The target is a DUF2513 domain-containing protein from Bacillus.

Target sequence: MELKIDCVRDILISIEKNLGYGETLPLNDLKNMPLLKNYDLDDVRYSLDRLKEENYIDSTPDLLDEVIISSLTFNGHQFLDSIRNDGIWKETKSRLAKIGGAASISTISTVASSIVKAHLGLS

Starting binder: SEELRKELAKLEKFLDFIDKMTERYEKKAEEIEKERRDHDDDDDEDKEKKAKDALDKLKRRLRFFNRLVSRAKAKIEELRRRL

Computed backbone of the complex, before any changes:
């Protein structure tokens, strides 16, 4: 199954906006949020699994068809910060399309970080 | 049956997590109710709406947790019968 990179970004934005400290966010609540309601549930589940593998979110295992998100991690916040800006994001997607093949979370992070560094003069 | 025992362990750990979240949310609800009872300043309308909205959200999560606990216990019972 191919990763939909806009879905990844929309998930992180939605978690940051709606998951407070010490709270939980069930998958069904996340899926019905404005940014995510038009994605297939399988795309959202797939994206969450990839984010969990990178330790960008904390969540329960997928049991009883339920996933419960409990935090956006420090590394998850840093990743979101690199892709939050629409201009950076558009450029990130353009570079990923030129590389070809399926994007991974780590590849998105590497490309976005390089673009951010170039904008700051830190390359 | 080693796979059945592993599945049971996952479900039991999941229940422990849900029980901890339930307790945390119940405590938060009690704190909000206590603050509502103890407070009588002039901005009560805005504070009351925020408290009511927060309590409604907590109660929705508690009902979700309760249903999920019931489903998990039923699955655990099913798996235990197969052992």

Every structure and binding effect described here is computed rather than measured.

The first mutant puts glutamine in place of the binder's Tyr25, on helix 1, and asparagine in place of Phe64, on helix 2. The tyrosine lies against target Glu23 and hydrogen-bonds to target Thr24, while the phenylalanine covers target Pro26, Glu66 and Ile68. By the model's reckoning, this is a far weaker binder than the starting design, our baseline. No reliable complex emerges, probably because small amides cannot replace the rings' packing, though either substitution could be responsible.

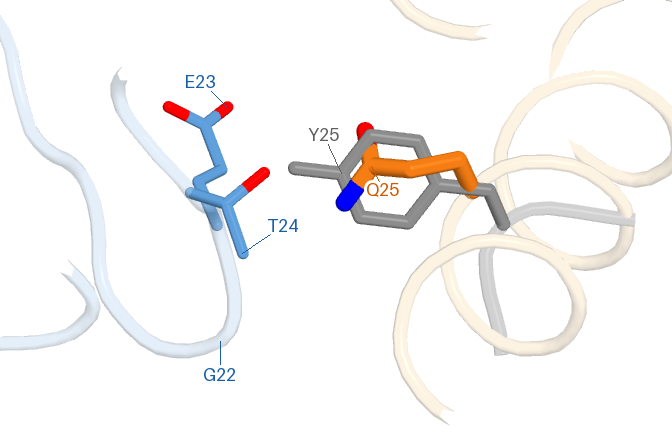
Glutamine (orange) in place of Tyr25 (gray), beside target Gly22, Glu23 and Thr24 (blue). These views use one predicted model apiece and draw its polar contacts as dashes; some don't hold up in repeat predictions, and the text doesn't count them.

Next, helix 2 takes arginine in place of Lys57 and methionine in place of Arg61. Lys57 pairs with target Glu23; Arg61 reaches the target's Thr24 backbone, Pro26 and Asp29. Put simply, the pair is predicted to tighten binding, and it becomes the baseline. Arg57 finds no lasting partner, Met61 rests on Pro26, and the binder's Arg60 takes over the salt bridge to Asp29. A nonpolar neighbour may suit the proline, but the substitutions are not tested separately.

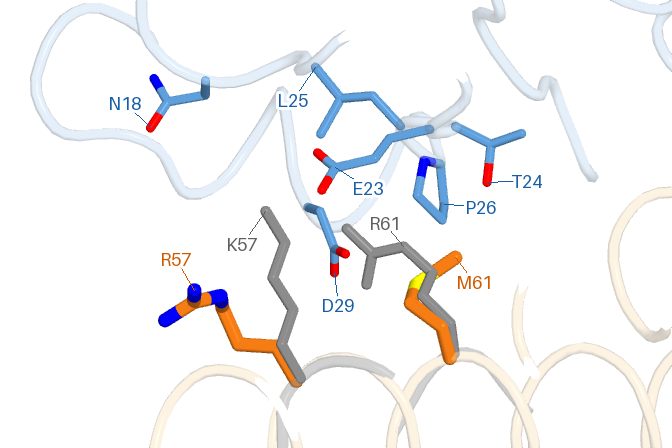
Methionine in place of Arg61 and arginine in place of Lys57, near target Glu23, Thr24, Pro26 and Asp29.

On helix 1, we have tryptophan in place of Lys10, which grazes target Leu63, and glutamine in place of Arg24, which lies on target Gly22 and hydrogen-bonds to its backbone. Given these substitutions, binding is expected to fall far short of the baseline. The model cannot place the binder confidently. The indole may crowd the edge of the site, or glutamine may be too short to reach Gly22.

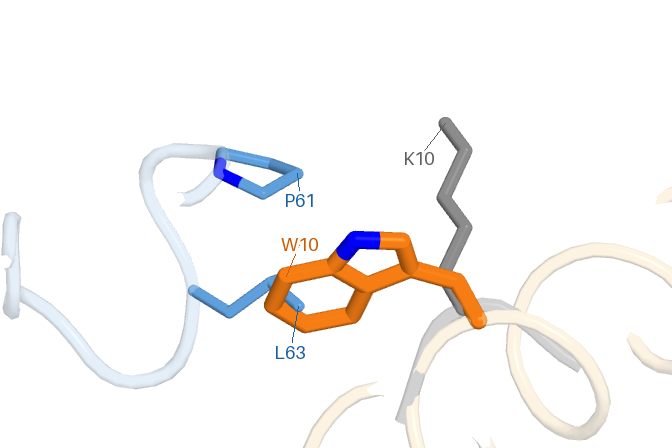
Tryptophan in place of Lys10, laid onto the baseline's pose, near target Pro61 and Leu63.

Now aspartate goes in place of Ala72, a helix 2 residue that only brushes target Leu64. The computed consequence is a large loss of binding. With no dependable pose, I can only infer that a carboxylate is poorly tolerated so near the leucine, where it may have to shed water without gaining a partner.

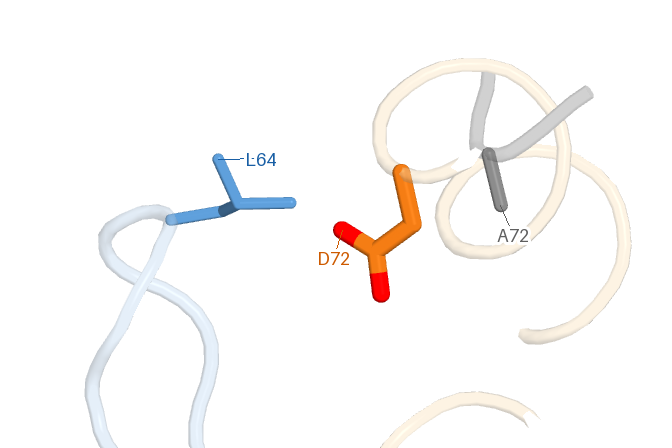
Aspartate in place of Ala72, beside target Leu64.

The next mutant has glutamate alone in place of Tyr25, the binder's contact with target Glu23 and Thr24. In the model, it associates far less readily than the baseline. Glu25 scarcely reaches target Gly22 and Thr24, and despite some new helix 1 packing, the salt bridges to target Asp29 and Glu66 disappear. Losing the ring and bringing a negative charge near Glu23 probably both hurt.

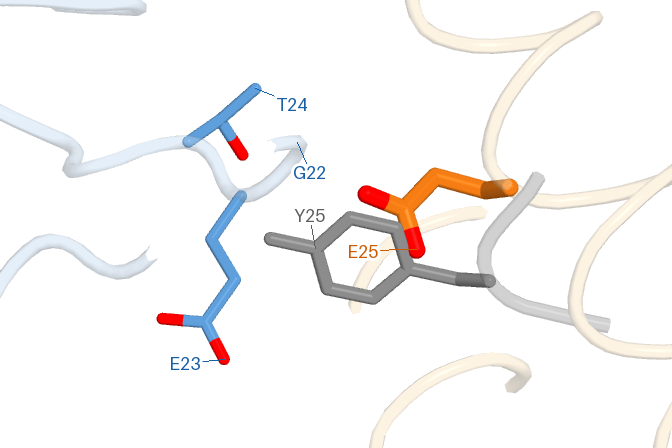
Glutamate in place of Tyr25, with target Gly22, Glu23 and Thr24.

Then comes lysine in place of the same Tyr25, with tyrosine in place of Phe65, which sits on helix 2 and skims target Thr24. The model rates this a much weaker binder than the baseline. Tyr65 gains a hydrogen bond to Thr24, but Lys25 makes only glancing contact with that target loop. Neither charge works at 25, which suggests that the tyrosine's shape and hydrogen bonding matter, although Tyr65 may share the blame.

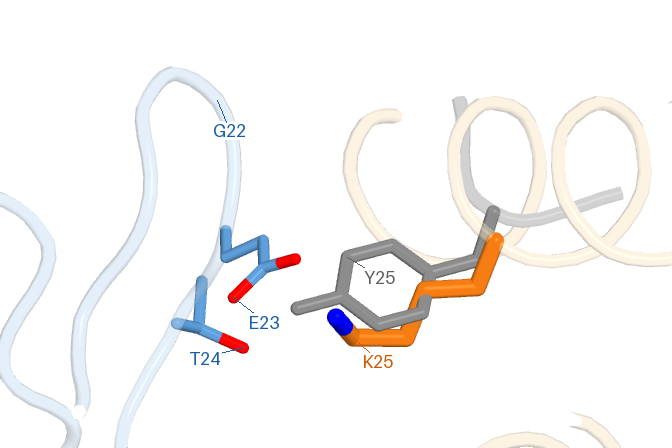
Lysine in place of Tyr25, with target Gly22, Glu23 and Thr24.

We turn to tryptophan in place of Phe17, which packs from helix 1 against target Thr60, and tyrosine in place of Arg60, the helix 2 partner of target Asp29. Together they make the binder stick more tightly in the prediction, and both are carried forward. Trp17 spans target Thr24, Thr60 and Ile68. Tyr60 lies against Asp29 and hydrogen-bonds to it, while the binder's Arg57 now supplies the salt bridge. Broader packing plausibly explains the gain, though I cannot apportion it.

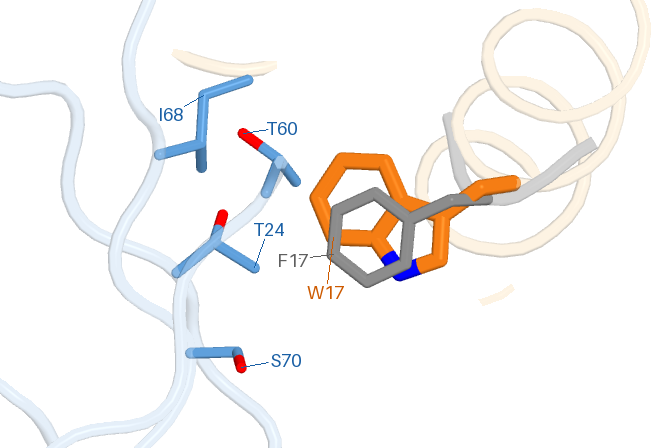
Tryptophan in place of Phe17, among target Thr24, Thr60, Ile68 and Ser70.

Helix 2 next receives arginine in place of Ala54, which has no persistent target contact, and tyrosine in place of Phe64, the ring over target Pro26, Glu66 and Ile68. This mutant is expected to roughly equal the baseline, which stays. Arg54 engages nothing steadily. Tyr64 keeps the ring's packing and adds a hydrogen bond to Glu66, but the binder's Leu68 loses target Leu64, so the changes may cancel.

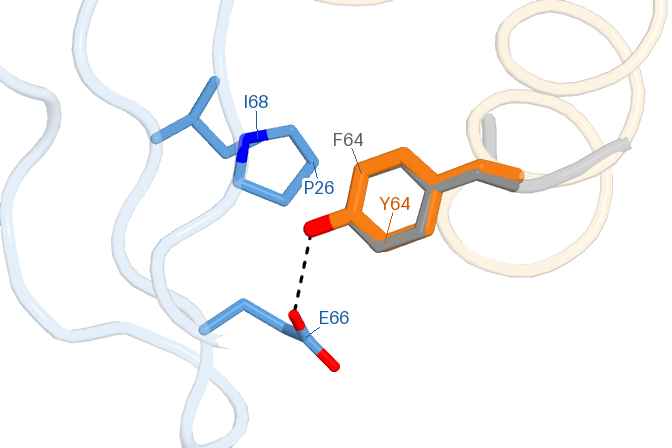
Tyrosine in place of Phe64, with target Pro26, Glu66 and Ile68.

Another mutant has phenylalanine in place of Leu58, a helix 2 residue with no regular hold on the target. The result is a predicted gain in binding, and Phe58 joins the baseline. The ring reaches target Glu23, the binder's Arg57 switches its salt bridge from Asp29 to that glutamate, and Phe65 settles onto target Thr24. The larger side chain probably fills space along the glutamate's nonpolar stem.

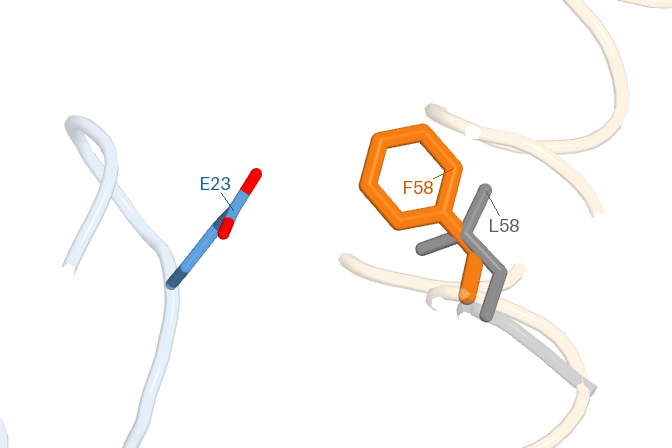
Phenylalanine in place of Leu58, beside target Glu23.

Now histidine goes in place of Tyr25, still on target Glu23 and Thr24, and arginine in place of Leu68, which packs from helix 2 against target Leu64. The modelled complex forms much less readily than the baseline's. His25 keeps its packing and a hydrogen bond to Thr24 but loses the one to the backbone. Arg68 leaves Leu64 for a salt bridge with target Glu66, and helix 1 contacts rearrange. The new charge pair apparently cannot make up for these losses.

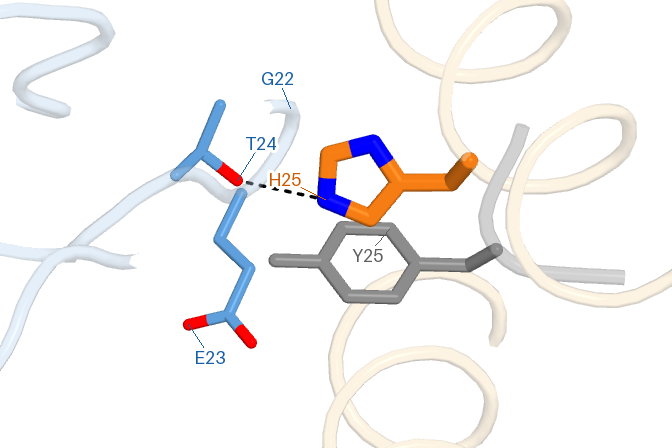
Histidine in place of Tyr25, with target Gly22, Glu23 and Thr24.

Along helix 2, we have methionine in place of Leu68 and arginine in place of Lys75, both old residues touching target Leu64. By the model's reckoning, this binds about as well as the baseline, which is retained. Both replacements keep that contact, and Met68 also reaches target Glu66, although the binder's Arg71 loses its salt bridge there. Conservative changes that keep Leu64 covered seem to be tolerated.

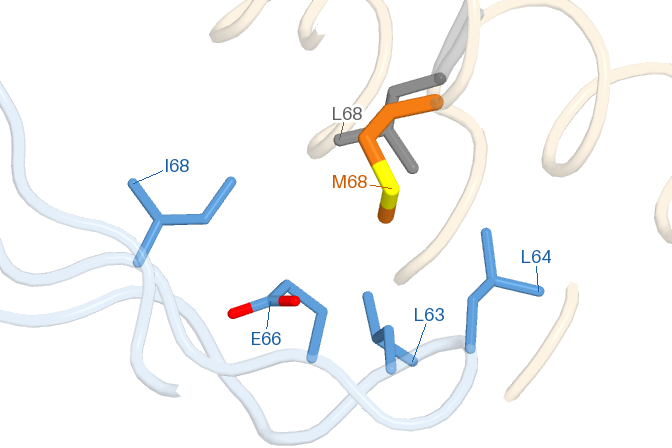
Methionine in place of Leu68, near target Leu63, Leu64, Glu66 and Ile68.

The following mutant puts isoleucine in place of Tyr60, which hydrogen-bonds to target Asp29, and tryptophan in place of Phe65, which rests on target Thr24. The pair is predicted to loosen binding greatly. Ile60 cannot offer that hydrogen bond and loses steady contact. Trp65 extends to target Ile68, while the binder's Phe14 comes off it. Either abandoning Asp29 or crowding Ile68 could account for the drop.

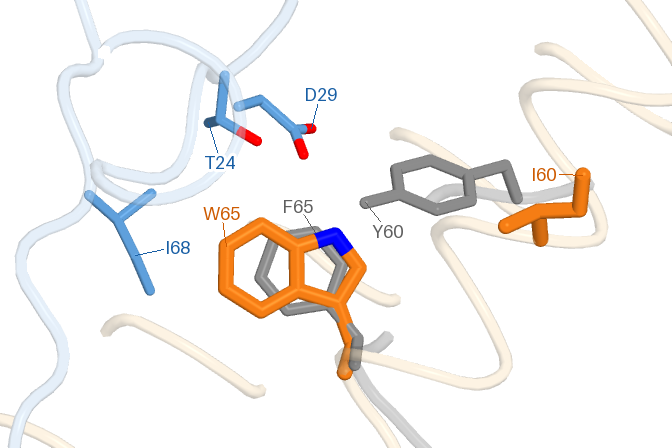
Tryptophan in place of Phe65 and isoleucine in place of Tyr60, with target Thr24, Asp29 and Ile68.

Next is aspartate in place of Lys28, with asparagine in place of Phe65. From helix 1, the lysine hydrogen-bonds to the target's Tyr21 backbone and lies along Gly22; the phenylalanine covers target Thr24. With these substitutions, expected binding falls well below the baseline. The binder has no convincing placement. Aspartate cannot donate the lysine's hydrogen bond and may repel target Glu23, while asparagine gives up nonpolar surface, so both are suspect.

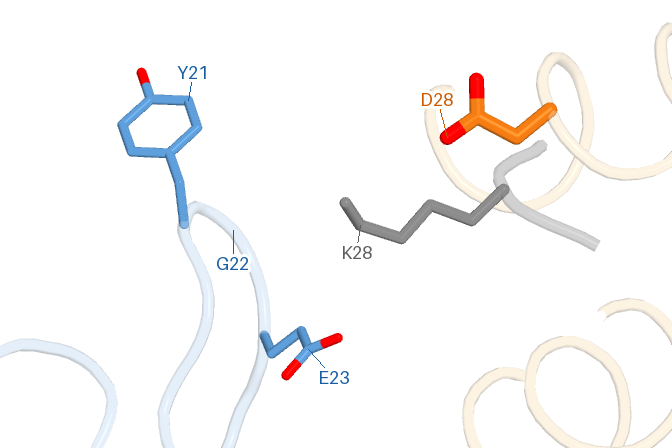
Aspartate in place of Lys28, near target Tyr21, Gly22 and Glu23.

Then histidine goes in place of Tyr60, the partner of target Asp29, and leucine in place of Arg71. This helix 2 arginine lies against target Leu64, hydrogen-bonds to its backbone and pairs with target Glu66. The calculation gives a large loss in binding. His60 preserves the Asp29 contacts, whereas Leu71 only grazes Leu64, and some helix 1 hydrogen bonds vanish too. I suspect the arginine's removal, though the pairing cannot establish that.

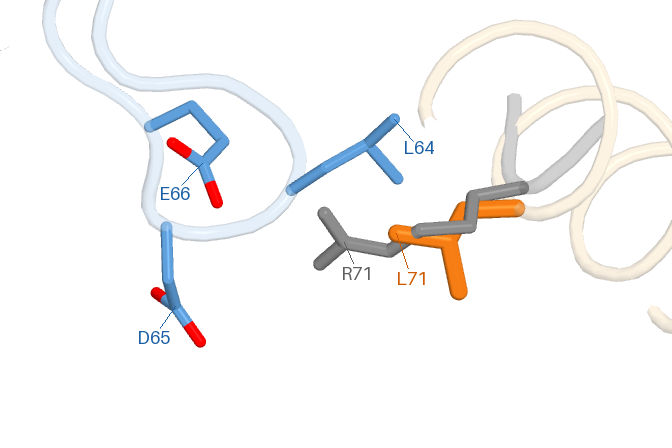
Leucine in place of Arg71, with target Leu64, Asp65 and Glu66.

Here we have threonine in place of Tyr25, on target Glu23 and Thr24, and isoleucine in place of Leu68, on target Leu64. This mutant is predicted to associate far less readily than the baseline. Thr25 merely skims target Gly22, and the binder's new isoleucine packs against Glu66 instead of Leu64. Threonine has a hydroxyl but presumably lacks the reach to use it as tyrosine does, and the second substitution may add to the loss.

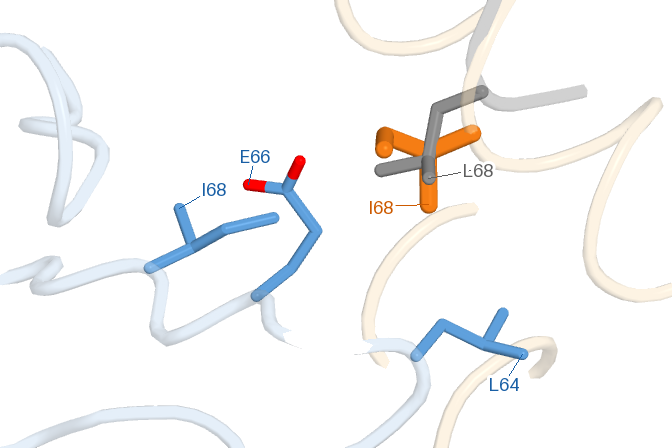
Isoleucine in place of Leu68, with target Leu64, Glu66 and Ile68.

Helix 1 also takes glutamine in place of Trp17, which spans target Thr24, Thr60 and Ile68, and histidine in place of Met21, which touches Thr24. The model makes this a weaker binder than the baseline. His21 still meets Thr24, but Gln17 keeps only Thr60, and the binder's Tyr25 loses a hydrogen bond to Thr24. Reduced nonpolar coverage is a likely cause, with either substitution possibly contributing.

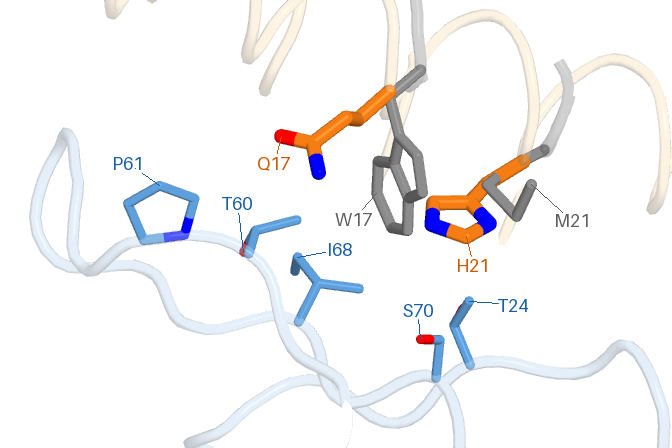
Glutamine in place of Trp17 and histidine in place of Met21, near target Thr24, Thr60 and Ile68.

The best design overall carries Trp17, Arg57, Phe58, Tyr60 and Met61. Its interface is modelled with confidence, and it is predicted to bind far better than the starting binder.

Final binder: SEELRKELAKLEKFLDWIDKMTERYEKKAEEIEKERRDHDDDDDEDKEKKAKDALDRFKYMLRFFNRLVSRAKAKIEELRRRL

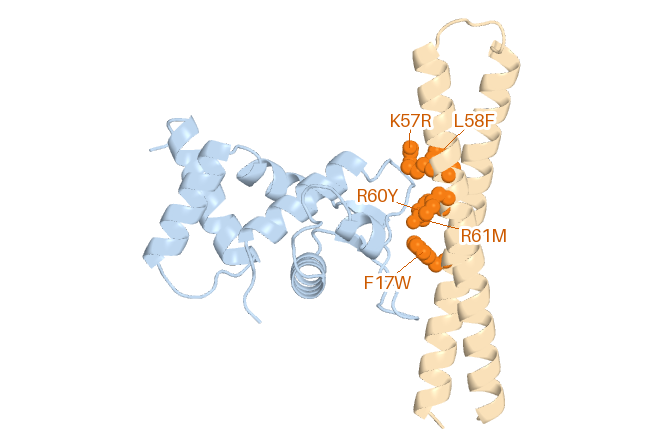
The final complex, with the target pale blue, the binder pale orange and the substituted side chains as orange spheres.

This target offers mostly loops, and the predictions favor covering them with large side chains from both helices. At the target's Tyr21 to Thr24 loop, they favor tyrosine at binder position 25, phenylalanine at 58, and long hydrogen-bond donors such as Arg24 and Lys28 for the backbone. Across target Thr24, Pro26, Thr60 and Ile68, they favor aromatic rings at binder positions 14, 17, 64 and 65, with methionine at 21 and 61. Target Leu64 suits leucine or methionine at binder position 68, flanked by Leu11, Arg71 and a long basic residue at 75. The target's Glu23, Asp29 and Glu66 are met by Arg57, Tyr60 and Arg71, respectively.

The clearest things to avoid are replacing the binder's Tyr25 and putting an acid at position 72. Paired substitutions also argue, less directly, against trading interface rings for small polar groups, or giving up established packing for a new hydrogen bond or salt bridge.